# Substitutions in a minibinder against a bacterial response regulator

The target was a bacterial response regulator, possibly one domain of the full protein. The site combined a largely nonpolar helical surface with neighbouring loops and had acidic residues along its edges.

Target sequence: MTDRTNGRALVLVVEDYQDAREMYAAYLQFSGYRVAEAANGIEAIEKTLELLPDIILMDLALPKMDGWEATRRLKMDDRTRHIPIVALTGHALAGYREGARQAGCDSFVTKPCLPDALVAEIERMLASGGGPDKRRKRPPRPAGRGR

Starting binder, 65 residues: NSYRRRRRRRLLYKIIRLAKRILIRDIKEVLESGDDGEETEEEIRKLVEFYEKLVPKLEKLLENQ

All structures and binding changes described here came from computation, and none was measured in the laboratory.

Helix 1 of the binder lay along the target stretch from Y17 to F30. Helix 2 covered target P112, C113, L114, P115 and D116, and the binder's C-terminal end reached target F30. Each mutant carried substitutions in the binder and was compared with the template, the best design up to that point.

## L54M

Binder L54, in helix 2, packed against target L114 and P115. The model output for L54M indicated unaltered binding, and the template was kept. Methionine touched the same residues, probably because it is a nonpolar side chain of about the same size as leucine.

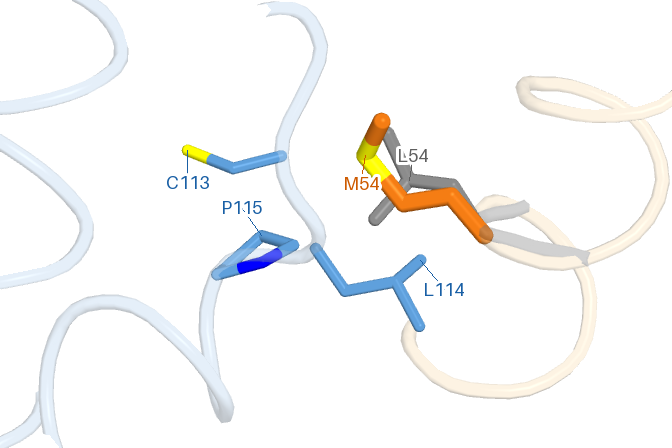
L54M beside target C113, L114 and P115, with the old side chain in gray, the new one in orange and target residues in blue. The close-ups each come from a single predicted structure, whose polar contacts are dashed; the text counts only contacts that most of the models share.

## R8K and E32A

Both positions lay in helix 1. Binder R8 rested on target F30 and hydrogen-bonded to its backbone, while E32 had no lasting contact with the target. According to the prediction, the pair made the binder no better or worse at holding the target, and it was not adopted. K8 still rested on F30 without the hydrogen bond, which therefore seemed dispensable. A32 stayed clear of the target.

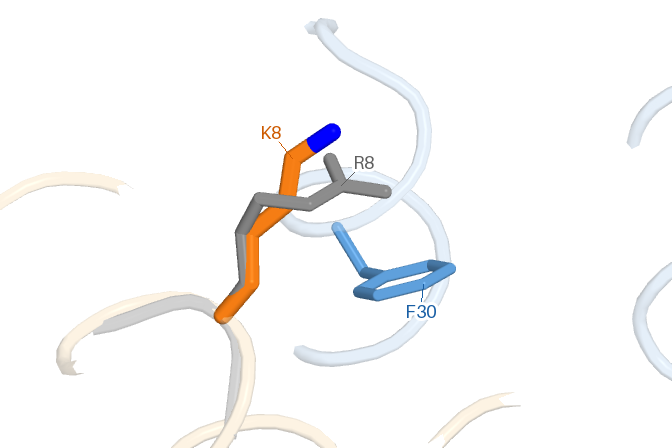
R8K beside target F30.

## I22Y and L54K

Binder I22, in helix 1, sat among target Y17, D19, A20 and M23, and L54 lay against target L114 and P115. Under these substitutions, predicted affinity fell sharply, and the mutant was discarded. The model could not place it on the target with confidence. Tyrosine may have been too bulky for its niche, or lysine's charge unsuited to a nonpolar patch, but the effects could not be separated.

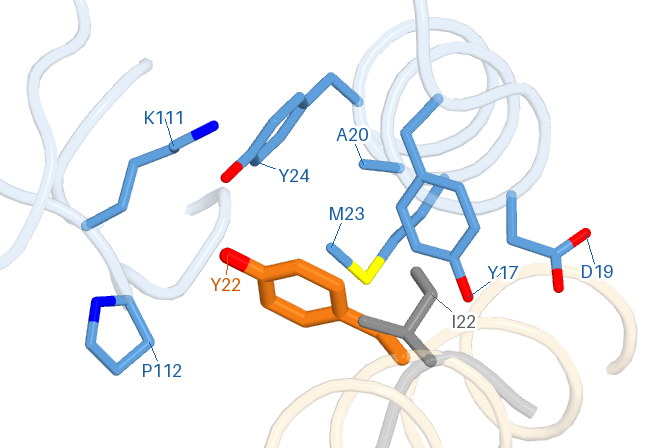
I22Y with target Y17, D19, A20, M23, Y24, K111 and P112.

## L11W and L47N

Binder L11, in helix 1, touched target A26, Q29 and F30, whereas L47, in helix 2, made no consistent contact. The model output showed impaired binding, so the template stood.

W11 kept the leucine's partners, and N47 reached target P112. Binder I15 gained target F30 and binder Y51 gained target M23. However, binder L54 lost target L114, the salt bridge from binder K57 to target D116 broke, and binder Q65 left target F30. The larger indole or the polar asparagine may have shifted how the helices sat.

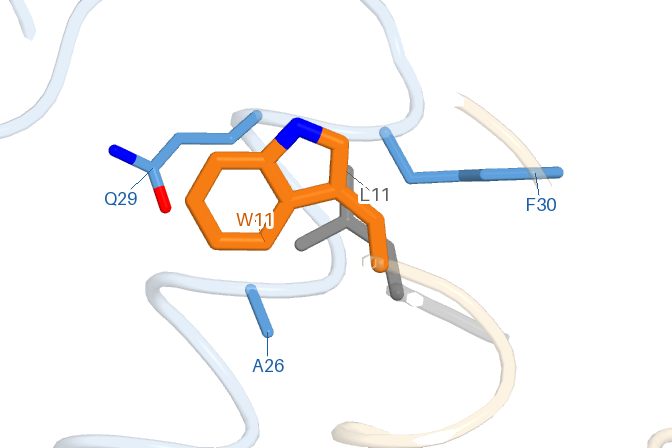
L11W beside target A26, Q29 and F30.

## R25L and L54V

Binder R25, in helix 1, leaned on target Y17, and L54 covered target L114 and P115. The mutant was predicted to be far worse at holding the target and was dropped. L25 no longer stayed against Y17, and binder Q65 lost target F30. V54 retained the leucine's partners, although a shorter, β-branched side chain may fill that space less well and is less favorable in a helix. Either substitution could have been responsible.

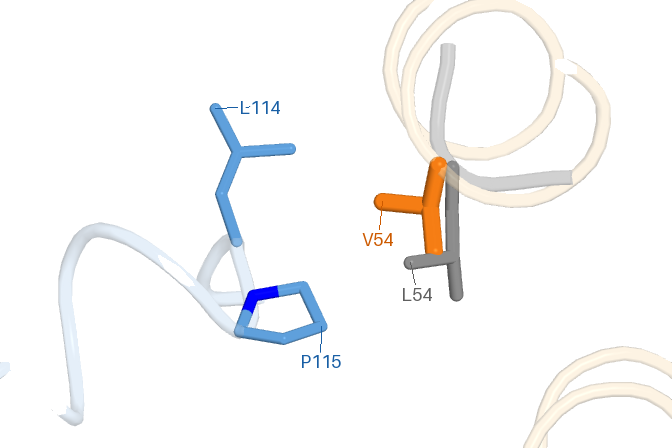
L54V beside target L114 and P115.

## R25H and K57L

Binder R25 contacted target Y17, and K57, in helix 2, formed a salt bridge with target D116. Computed affinity hardly moved under this pair, which was not carried forward. H25 maintained the contact with Y17, while L57 only grazed D116. The salt bridge apparently contributed little, as is common for ion pairs exposed to water.

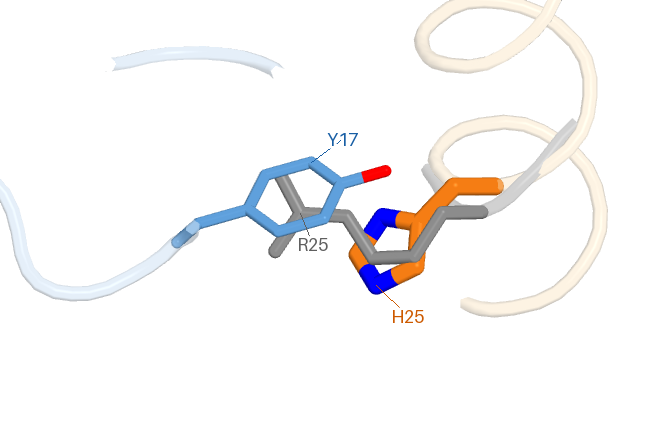
R25H beside target Y17.

## F50Y

Binder F50, in helix 2, lay over target P112, C113 and L114. The model reported essentially unaltered binding for F50Y, and phenylalanine was retained. Tyrosine preserved the packing and added a hydrogen bond to the backbone of target C113, while binder Q65 lost target F30. The new bond may only have repaid the cost of removing the hydroxyl from water.

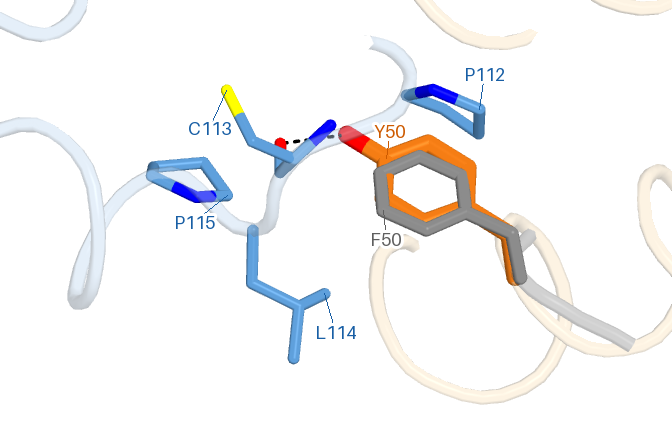
F50Y with target P112, C113, L114 and P115.

## R25Q

This substitution replaced the binder arginine that rested on target Y17. By prediction, R25Q left the binder no better or worse at holding the target, and the template was unchanged. Glutamine also lay against Y17. Together with the histidine result, this suggested that the contact did not require a positive charge.

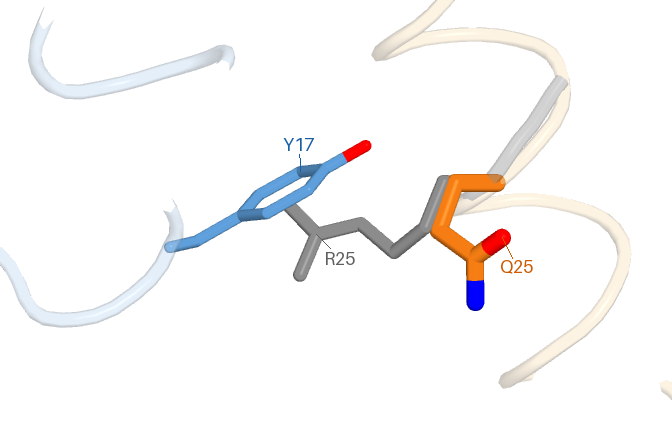
R25Q beside target Y17.

## R21L

Binder R21, in helix 1, packed against target D19 and formed a salt bridge with it. Under R21L, modelled affinity stayed about level, and arginine was kept. Leucine merely brushed target Y17 and D19. This ion pair, too, appeared to add little net stability.

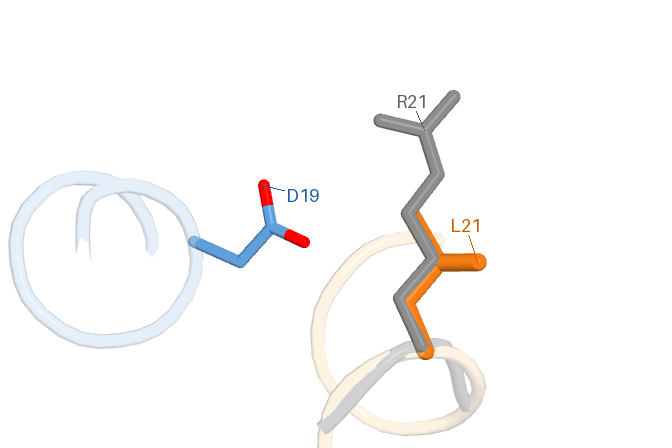
R21L beside target D19.

## R8Y

Binder R8 touched target F30 and donated a hydrogen bond to its backbone. The model output for R8Y indicated impaired binding, and the mutant was rejected.

Y8 packed on F30 without the hydrogen bond. Binder K14 gained packing and a salt bridge with target E22, but binder L54 lost target L114. Lysine at position 8 had given up the same hydrogen bond without evident cost, so a likelier cause was that the rigid ring nudged the binder out of position.

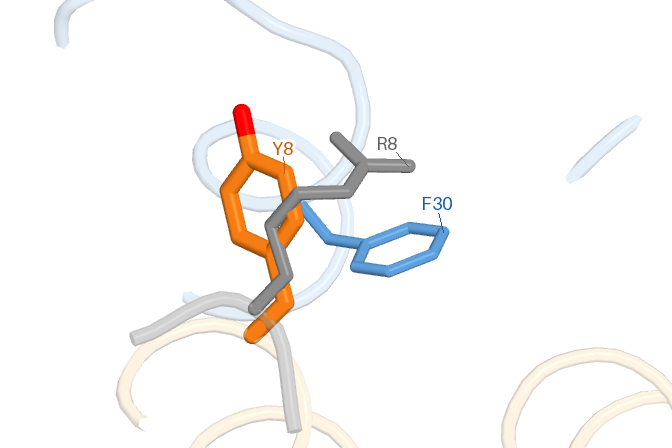
R8Y beside target F30.

## R8K and I15A

Binder R8 contacted target F30, and I15, in the middle of helix 1, packed against target A26 and Y27. According to the prediction, this pair made the binder better at holding the target, and the mutant became the template.

K8 remained on F30, while A15 only skimmed target M23 and A26. Binder K14 formed a salt bridge with target E22, and binder L61 reached target Y27. A smaller side chain at position 15 may have let the helices settle more comfortably onto the target. R8K had been neutral alongside E32A, which pointed toward I15A, but I15A was never tested alone.

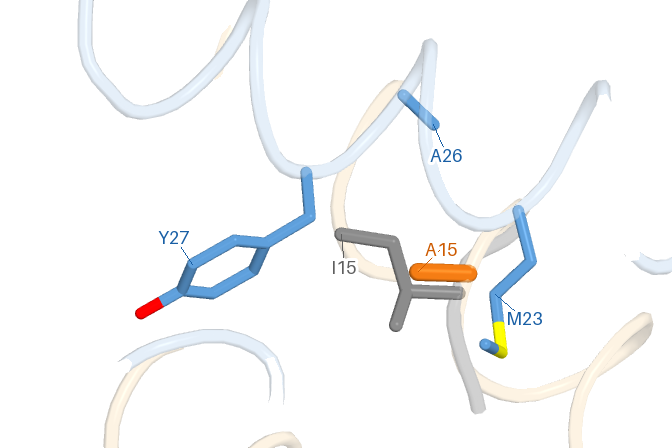
I15A beside target M23, A26 and Y27.

## P56A

Binder P56 lay within helix 2 and had no persistent contact with the target. Under P56A, predicted affinity rose, and the substitution joined K8 and A15 in the template.

A56 did not engage the target either, but binder Y51 now touched target P112 and binder K53 touched target L114. Proline lacks the amide hydrogen needed for helical hydrogen bonding and tends to kink a helix. Alanine probably allowed a more regular helix 2 that fitted the target loop better.

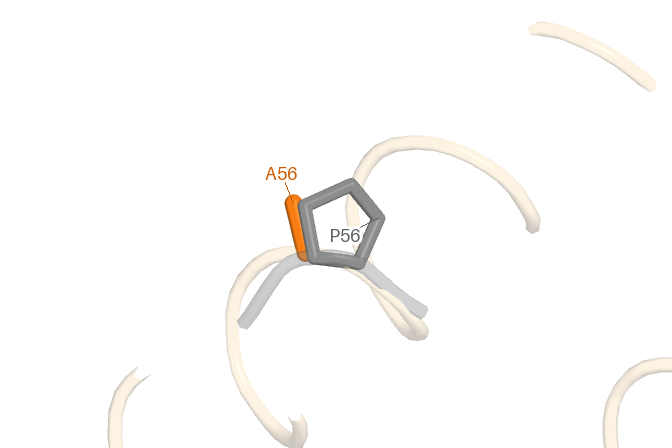
P56A, with no target residue near enough to be drawn.

## K57L

In the updated template, binder K57 packed on target L114 and formed a salt bridge with target D116. The model output for K57L showed largely unaltered binding, and lysine stayed. Leucine made only glancing contact with D116, and binder Y51 lost target P112. This single substitution supported the earlier inference that the salt bridge was optional.

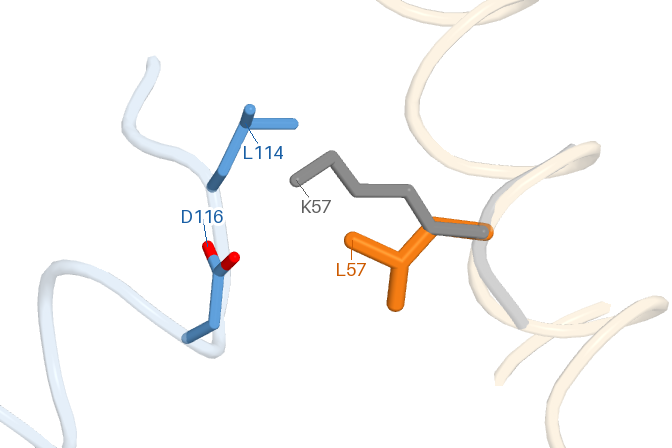
K57L beside target L114 and D116.

## L61A

Binder L61, near the end of helix 2, rested on target F30. L61A was predicted to make the binder no better or worse at holding the target and was not adopted. Alanine still reached F30. Several other binder side chains surrounded that ring, which may have made the leucine's bulk redundant.

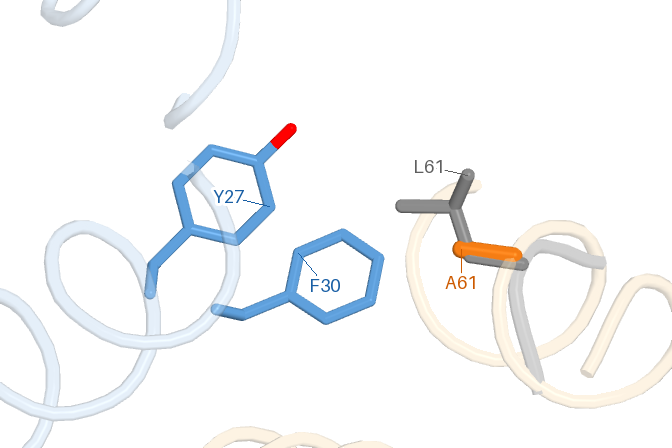
L61A beside target Y27 and F30.

## L54R and L61A

Binder L54 packed on target L114 and P115, and L61 on target F30. With both replaced, computed affinity dropped steeply, and the template was retained. No reliable bound arrangement emerged. Because L61A alone had been tolerated, the likelier cause was the charged arginine facing a nonpolar patch.

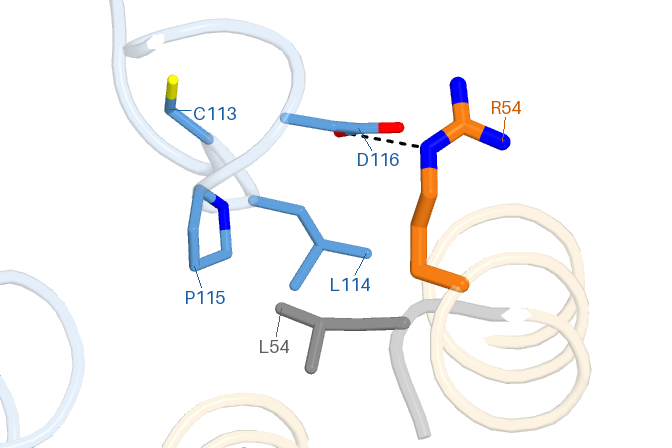
L54R, from the mutant also carrying L61A, with target C113, L114, P115 and D116.

## L54R

Here the binder leucine over target L114 and P115 was the only residue replaced. The model output indicated severely impaired binding, and the mutant was discarded. R54 touched L114 but not P115, and binder K53 lost L114. It formed no salt bridge with nearby target D116. The substitution was thus sufficient for a large predicted loss, probably because a long, charged side chain could not reproduce leucine's compact hydrophobic packing.

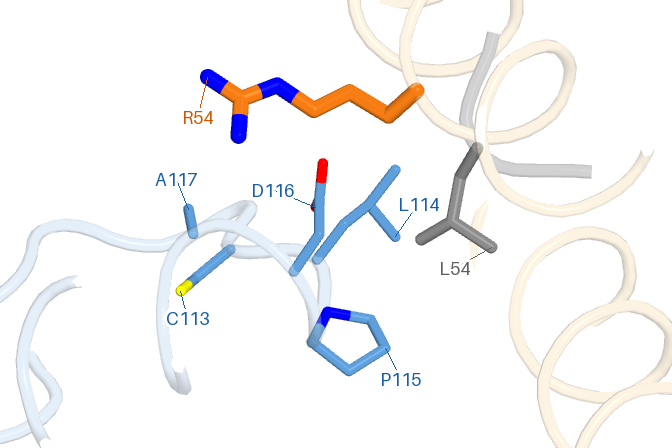
L54R with target C113, L114, P115, D116 and A117.

## E38A and L54R

Binder E38, in helix 2, had no regular contact with the target, while L54 lay on target L114 and P115. According to the prediction, the pair made the binder much worse at holding the target, and it was set aside. A38 remained outside the interface, and R54 again touched only L114. Binder R21 lost its packing on target D19, binder F50 lost target C113, and binder K53 lost target L114. Removing the distant negative charge evidently did not offset the arginine.

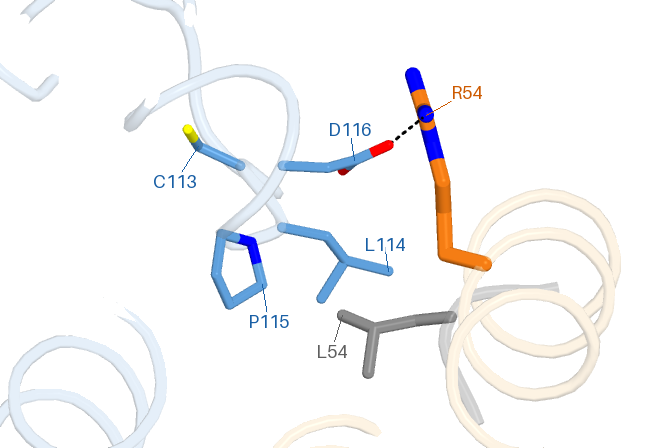
L54R, from the mutant also carrying E38A, with target C113, L114, P115 and D116.

## L61A and N64G

Binder L61 touched target F30, whereas N64, at the end of helix 2, made no sustained contact. Under these substitutions, predicted affinity scarcely moved, and neither was kept. A61 stayed on F30, and G64 remained away from the target. Glycine usually destabilizes a helix, but probably mattered little so near the terminus.

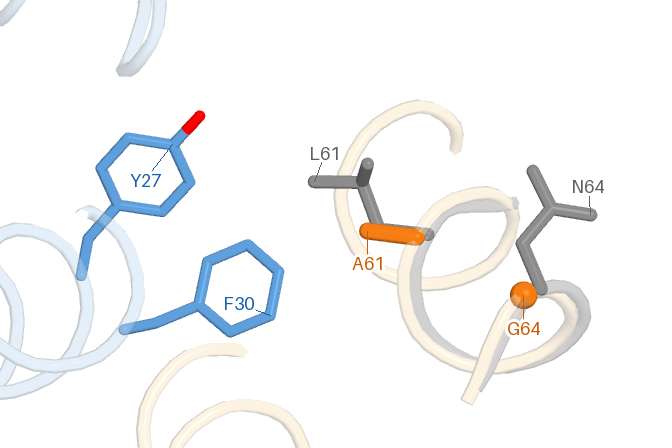
L61A and N64G, with target Y27 and F30.

## L18I

Binder L18, in helix 1, packed against target D19, E22 and M23. The model output for L18I showed impaired binding, so leucine was retained.

Isoleucine touched the same residues, and binder R25 gained a hydrogen bond to target Y17. However, binder K14 lost its salt bridge with target E22, and binder Y51 lost target P112. Since the two side chains are isomers, shape was the likely cause: branching next to the backbone may have altered how helix 1 lay on the target.

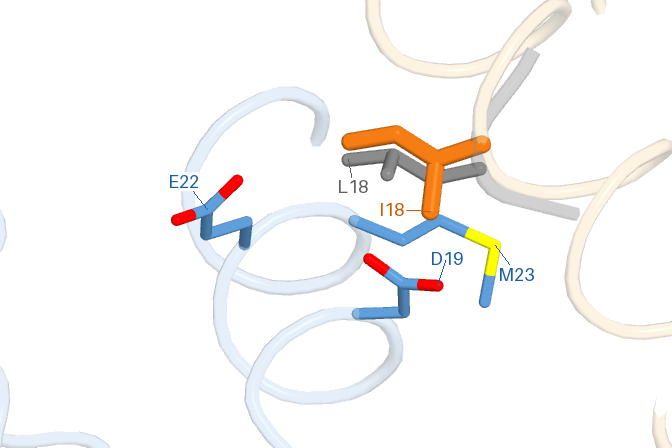
L18I beside target D19, E22 and M23.

## Final design and requirements of the target

The best design carried R8K, I15A and P56A. It was predicted to bind better than the starting binder, and its interface was modelled with confidence.

Final sequence: NSYRRRRKRRLLYKAIRLAKRILIRDIKEVLESGDDGEETEEEIRKLVEFYEKLVAKLEKLLENQ

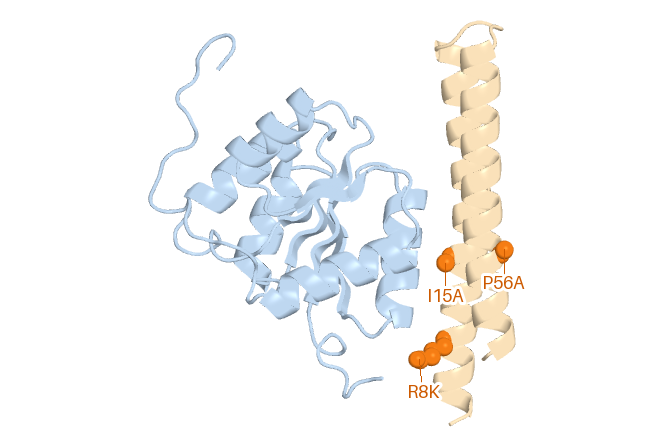
The final complex, with the target in pale blue, the binder in pale orange and the side chains that differ from the start as orange spheres.

The predictions favored a mainly hydrophobic interface spread over both helices. Binder position 54, against target L114 and P115, called for a medium-sized nonpolar side chain, either leucine or methionine. Arginine there caused a large predicted loss, and lysine and valine appeared only in double mutants that fared very poorly. Position 18, over target D19, E22 and M23, favored leucine over isoleucine. Position 50 accepted phenylalanine or tyrosine against the target loop from P112 to L114. Binder L11 and I22 also lay in the interface, and large aromatics there were disfavored, though each was tested only with a second substitution. Binder L12 on target F30 and L58 on target Y27 were never varied.

The predictions also favored a helix 2 free of its internal proline, and alanine at position 15 in combination with K8. At position 8, beside target F30, flexible arginine or lysine was preferred to tyrosine. The periphery was more permissive: position 25 accepted arginine, histidine or glutamine against target Y17, position 61 could shrink to alanine, and the salt bridges to target D19 and D116 could each be removed at little predicted cost. Overall, the model favored well-fitted nonpolar packing and regular helices over added polar contacts or extra bulk.